Designing a minibinder against a Lentzea TrkA-N domain protein

The target is a TrkA-N domain-containing protein from Lentzea, and the sequence used here may be a single domain of it: MTDHILVIGYGDTGRCAVNAVLAAQPDARLTVLDIDLFAVVEAMANGASAILGDGRDRCALDEAAIDAADRVIVAVPDDLAAFLITRAVRPYNPDAVIVVVIREAENHALFLSSDATSVHIRHPDELT

Its binding site is a largely hydrophobic helical surface formed by Leu37, Phe38, Val40, Val41, Met44 and Ala45. The site also takes in Glu42, Asn46, the loop residue Gly47, the strand residue Leu52 and the helical residue Glu63.

The starting design is a helical minibinder of 64 residues: SPMTWEEFMELQGQIDDFLQFILDNPDATEKDIVAKAMEYFQDMSMQKRQIFARAFREFMERNQ

The binder meets the target with its second and third helices. All structures and binding outcomes described here are computed, and none has been measured. Each trial makes a substitution in the best design so far, called the reference, and is compared with it.

With K31A, the binder is predicted to hold the target less firmly. Lys31, on binder helix 2, forms a salt bridge with target Glu63. Alanine has neither the charge nor the reach to do this, and the variant cannot be placed on the target with confidence. Loss of the charge pair is the likely cause, and Lys31 stays.

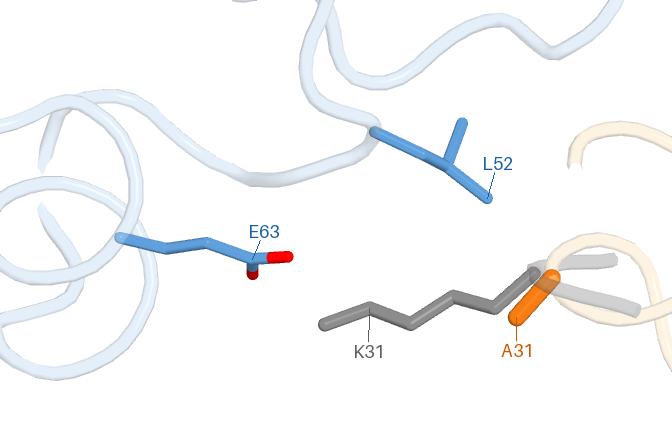
K31A beside target Leu52 and Glu63, with the old side chain in gray, the new one in orange and target residues in blue. Throughout, dashed lines are the polar contacts of just the one model drawn; some don't hold up in repeat predictions, and the text doesn't count them.

Owing to M46I, the modelled complex strengthens. Met46, on binder helix 3, rests against target Asn46, and isoleucine does the same. A shorter, less flexible side chain may be easier to settle at this edge of the site, but the contacts do not explain the gain. The M46I variant becomes the reference.

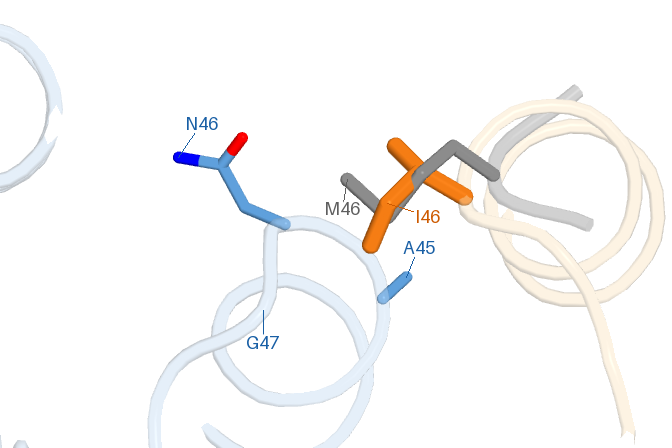
M46I with target Ala45, Asn46 and Gly47.

Introduced into this binder, A37I is a large improvement for predicted binding. Ala37 on binder helix 2 only grazes target Met44, whereas isoleucine packs against both Val41 and Met44 of the target. Binder Phe41 gives up its own contact with target Val41. The larger aliphatic side chain probably fills a hydrophobic space that alanine leaves open. The reference now carries both M46I and A37I.

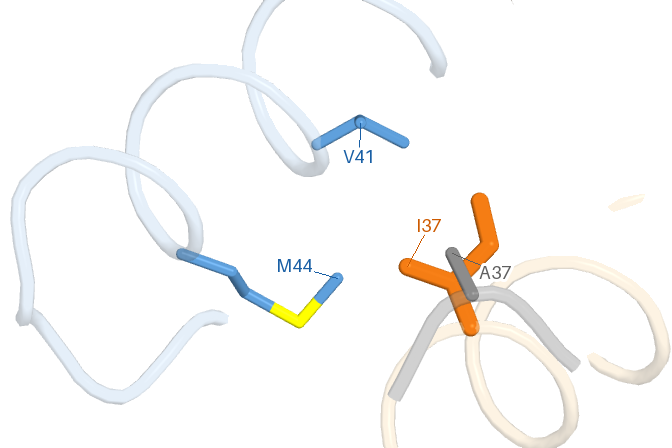
A37I with target Val41 and Met44.

The E30N variant is predicted to bind about as tightly as the reference. Glu30 on binder helix 2 lies against target Leu37, and asparagine keeps that contact. Since the amide is shorter and uncharged, the negative charge appears to be dispensable here. The reference keeps Glu30.

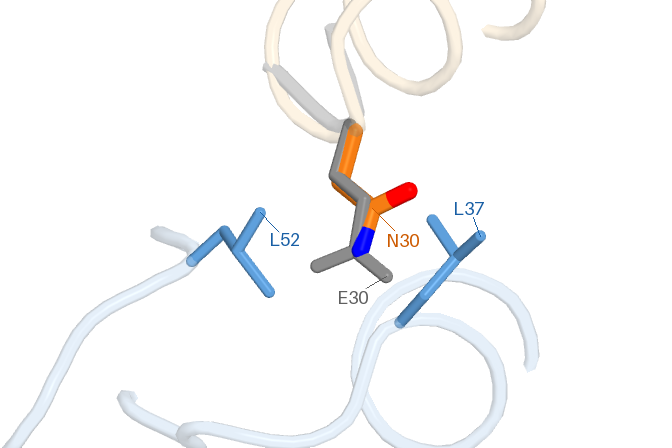
E30N with target Leu37 and Leu52.

With F41E, the binder's computed hold on the target is far weaker. Phe41 on binder helix 2 covers target Met44 and Ala45, and the glutamate variant has no reliably modelled bound arrangement. The substitution probably costs twice, removing a broad nonpolar ring and bringing a carboxylate toward side chains that cannot compensate for its charge. Phe41 is retained.

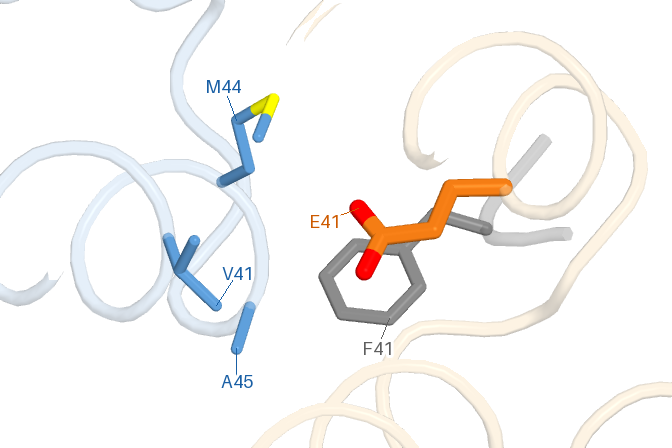
F41E with target Val41, Met44 and Ala45.

Owing to F56M, the predicted complex weakens. Phe56 on binder helix 3 sits against target Leu37, Phe38 and Val41, and methionine reaches the same residues. The difference may therefore lie in the quality of the packing: a flat, rigid ring offers this hydrophobic patch more surface than a thin, flexible chain does. The substitution is dropped.

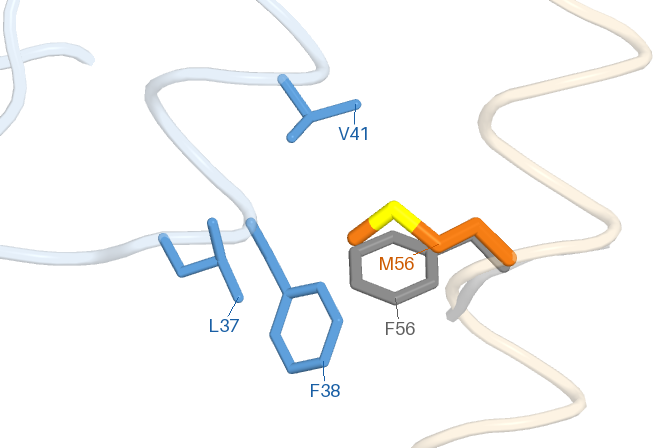
F56M with target Leu37, Phe38 and Val41.

V34Y is a setback for predicted binding. Val34 on binder helix 2 touches target Val40 and Met44. Tyrosine keeps these partners, extends to target Ala50 and Leu52, and forms a hydrogen bond to the Ala50 backbone. The rest of the interface shifts as well. Binder Ile37 loses target Met44, binder Phe41 trades target Ala45 for Val41, and binder Gln50 gains a hydrogen bond to the backbone of target Ala45. The bulky ring may disturb the neighbouring packing by more than its new contacts repay. Val34 stays.

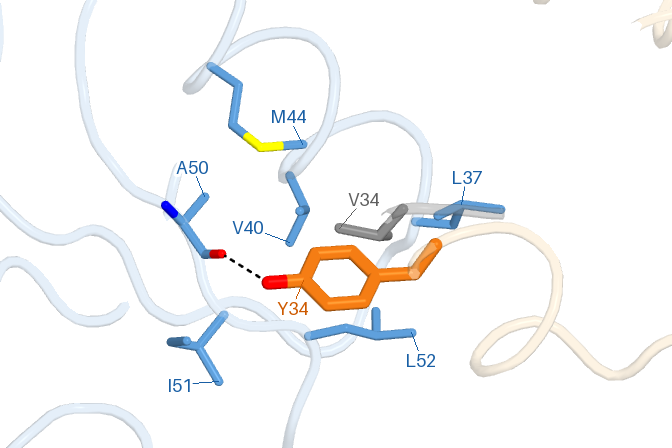
V34Y with target Leu37, Val40, Met44, Ala50, Ile51 and Leu52.

The R49V variant is expected to bind far less tightly than the reference. Arg49 on binder helix 3 donates a hydrogen bond to the backbone of target Met44 and lies along target Ala45. Valine is short and has no side-chain donor, and this variant's position on the target is uncertain. This suggests that the arginine acts as an anchor, and it is kept.

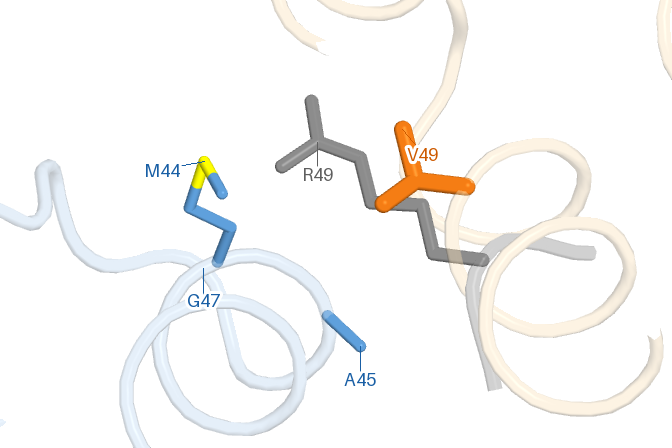
R49V with target Met44, Ala45 and Gly47.

With I46M, which restores the starting residue, the binder is modelled as holding the target less firmly. In the current reference, binder Ile46 only brushes target Ala45, Asn46 and Gly47, while methionine packs against Asn46. The contacts again fail to explain the preference, but it agrees with the earlier trial and holds with binder Ile37 present. Ile46 is carried forward.

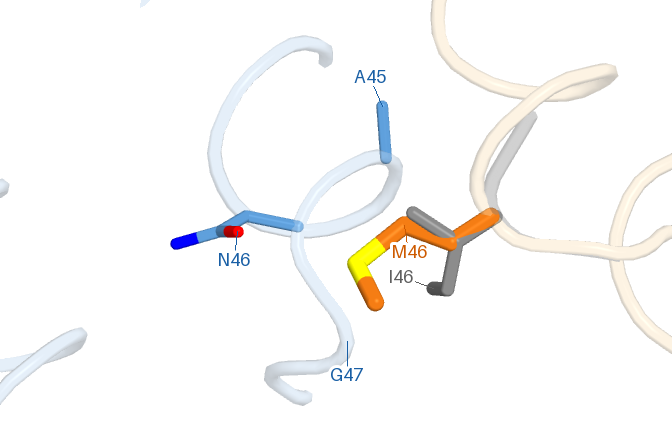
I46M with target Ala45, Asn46 and Gly47.

After E30D, the computed complex is about as stable as before. Aspartate keeps the charge of binder Glu30 on a side chain one carbon shorter, and it still touches target Leu37. Together with E30N, this suggests some freedom in both length and charge among polar residues here. The reference is unchanged.

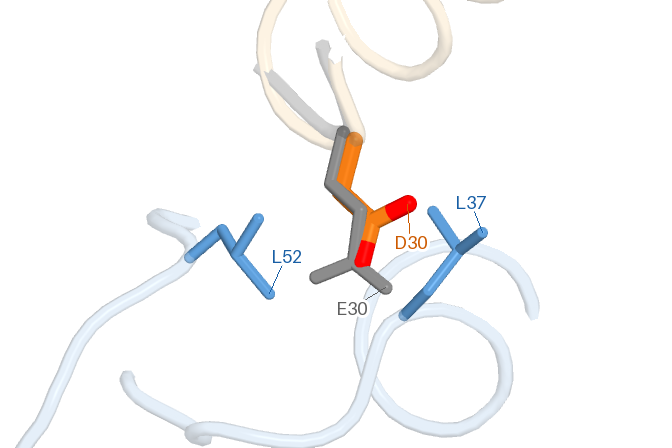
E30D with target Leu37 and Leu52.

Introduced into the reference, F41Q is a large setback for predicted binding. Where binder Phe41 packs against target Met44 and Ala45, glutamine makes only glancing contact with them. Glutamine is neutral, so charge is unlikely to be the whole reason for the earlier F41E result. Both trials point to a need for a large nonpolar surface, and Phe41 stays.

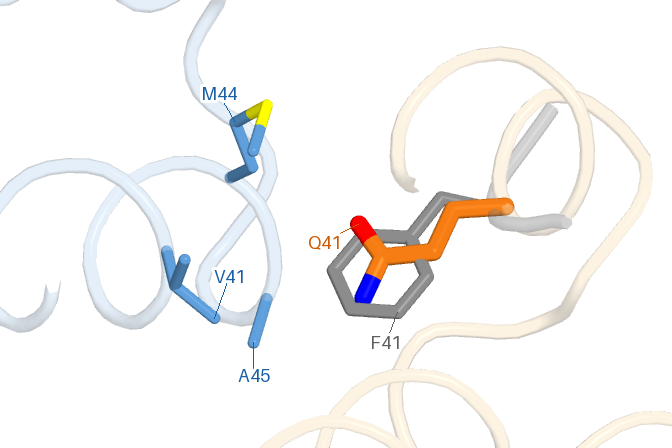
F41Q with target Val41, Met44 and Ala45.

The Q50R variant has about the same predicted affinity as the reference. Gln50 on binder helix 3 rests on target Ala45, and arginine instead forms a hydrogen bond with target Asn46. The exchange seems to be an even one, perhaps because a hydrogen bond at the rim of the site must compete with water. Gln50 is retained.

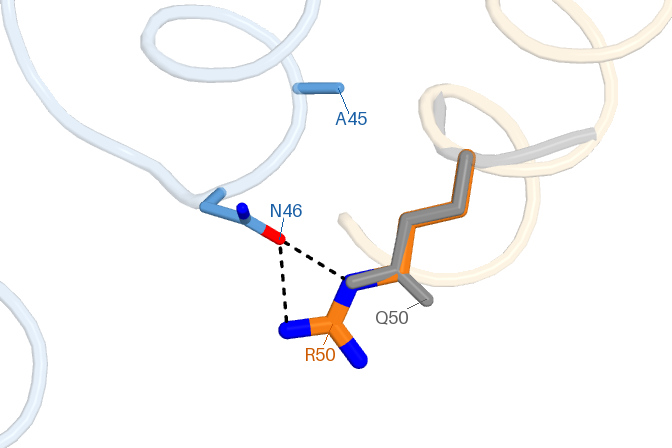
Q50R with target Ala45 and Asn46.

With F21W, the binder is predicted to hold the target about as firmly as before. Position 21 is on binder helix 1, and neither phenylalanine nor tryptophan makes a consistent contact with the target. An exchange of aromatic residues away from the interface plausibly has little effect on it. The reference keeps Phe21.

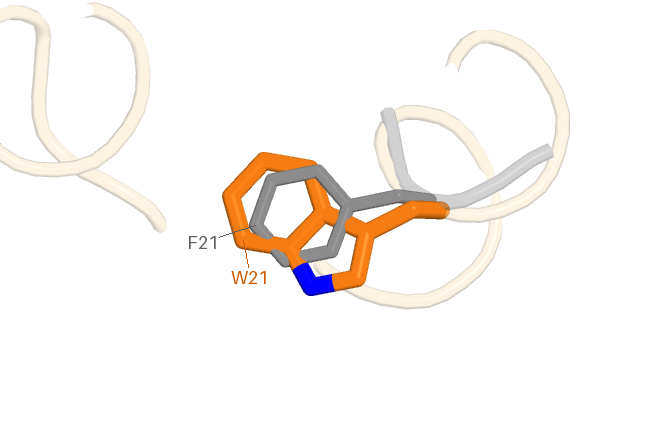
F21W, with no target residue near enough to be drawn.

Owing to F56I, the modelled complex weakens greatly. Binder Phe56 spans target Leu37, Phe38 and Val41, but isoleucine scarcely reaches Val41 and loses the others. Hydrophobicity alone appears to be insufficient, since a side chain that branches close to the backbone lacks the reach of the ring. The substitution is not kept.

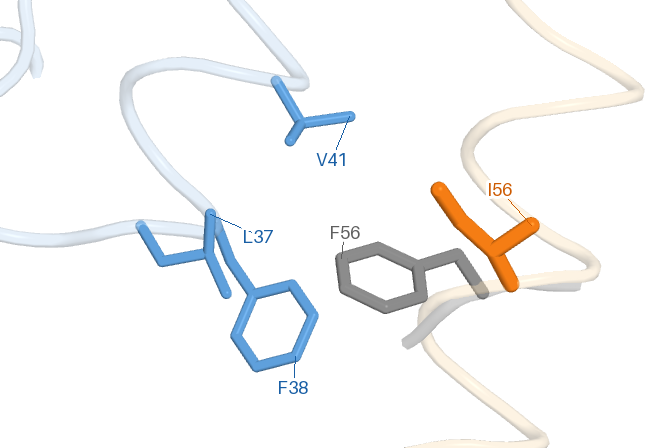
F56I with target Leu37, Phe38 and Val41.

I46L is a neutral change for predicted binding. Leucine packs against target Asn46, where binder Ile46 only skims target Ala45, Asn46 and Gly47. Methionine makes the same contact as leucine yet fares worse than isoleucine, so contact with Asn46 does not sort these residues. A branched aliphatic side chain may simply suit this part of the binder. Ile46 stays.

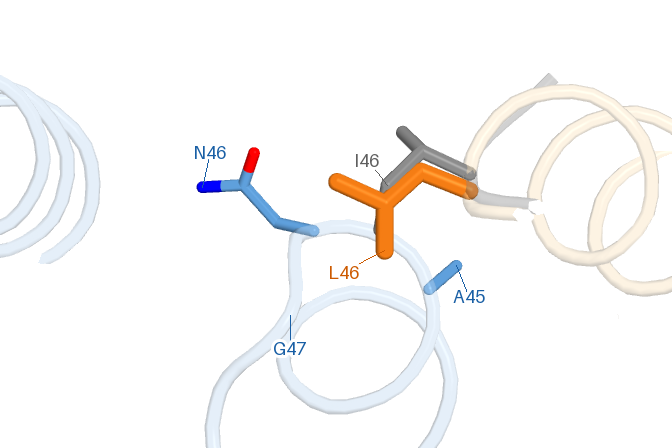
I46L with target Ala45, Asn46 and Gly47.

The F56L variant is computed to bind far less tightly than the reference. Leucine keeps the contact that binder Phe56 makes with target Val41 but loses target Leu37 and Phe38. Methionine, which still spans the patch, costs less than either leucine or isoleucine. Reach to Leu37 and Phe38 therefore seems important, with the aromatic ring providing it best. Phe56 is retained.

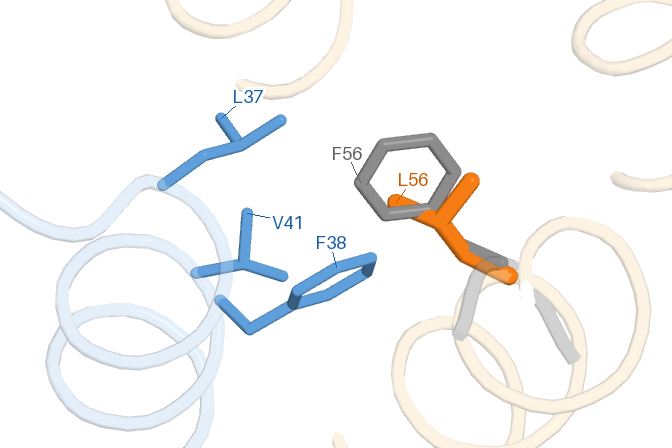
F56L with target Leu37, Phe38 and Val41.

With R49K, the binder is expected to hold the target less firmly. Lysine preserves the positive charge of binder Arg49 and its packing against target Ala45, but the hydrogen bond to the backbone of target Met44 is gone. The loss is smaller than with valine, which suggests that both a long, basic side chain and the guanidinium hydrogen bond contribute. Arg49 stays.

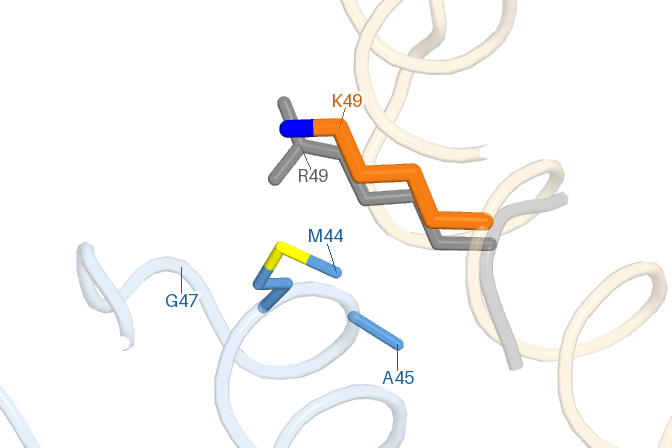
R49K with target Met44, Ala45 and Gly47.

Owing to E30V, the predicted complex weakens sharply. Valine keeps the contact of binder Glu30 with target Leu37 and adds target Leu52, so the contacts do not account for the loss. As asparagine and aspartate are tolerated, this position near the start of helix 2 may need a polar side chain, or may accommodate a beta-branched one poorly. Glu30 is kept.

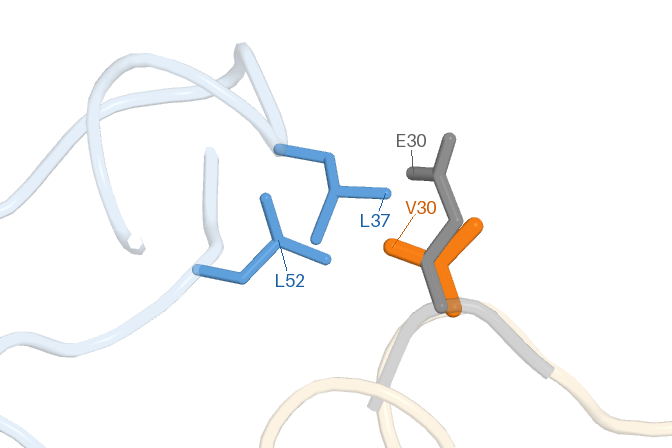
E30V with target Leu37 and Leu52.

The best design overall carries A37I and M46I. It is predicted to bind far better than the starting design, and its interface is modelled with confidence. Its sequence is: SPMTWEEFMELQGQIDDFLQFILDNPDATEKDIVAKIMEYFQDMSIQKRQIFARAFREFMERNQ

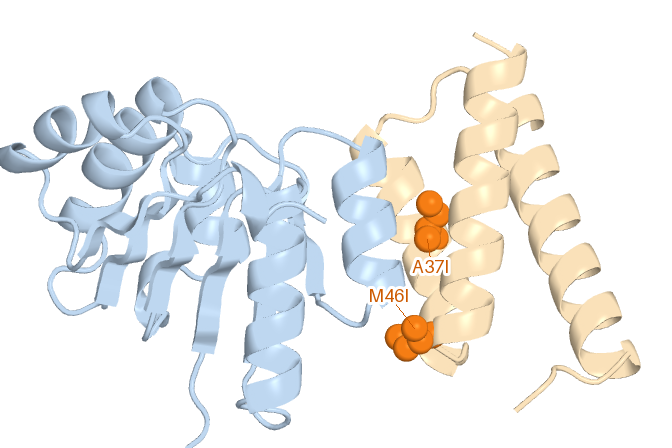
The whole final complex, with the target in pale blue, the binder in pale orange and the side chains changed by A37I and M46I as orange spheres.

For this target, the predictions favor a binder that covers the hydrophobic helix with closely fitted nonpolar side chains. On binder helix 2, that means a compact Val34 against target Val40 and Met44, Ile37 against target Val41 and Met44, and the ring of Phe41 over target Met44 and Ala45. The largest gain comes from enlarging binder position 37 from alanine to isoleucine. On binder helix 3, Phe56 should span target Leu37, Phe38 and Val41, and position 46 does better with isoleucine or leucine than with methionine. Binder Met38 also contacts target Met44, and binder Arg57 and Met60 contact target Phe38, although these positions are untested.

The favored polar contacts are binder Arg49 to the backbone of target Met44 and binder Lys31 to target Glu63. Binder position 30 accepts glutamate, aspartate or asparagine, and position 50 accepts glutamine or arginine. In the binder, the predictions disfavor polar residues at 41, aliphatic residues or methionine at 56, valine or even lysine at 49, and alanine at 31. They also disfavor tyrosine at 34 and valine at 30, both of which touch more of the target and still lower predicted binding.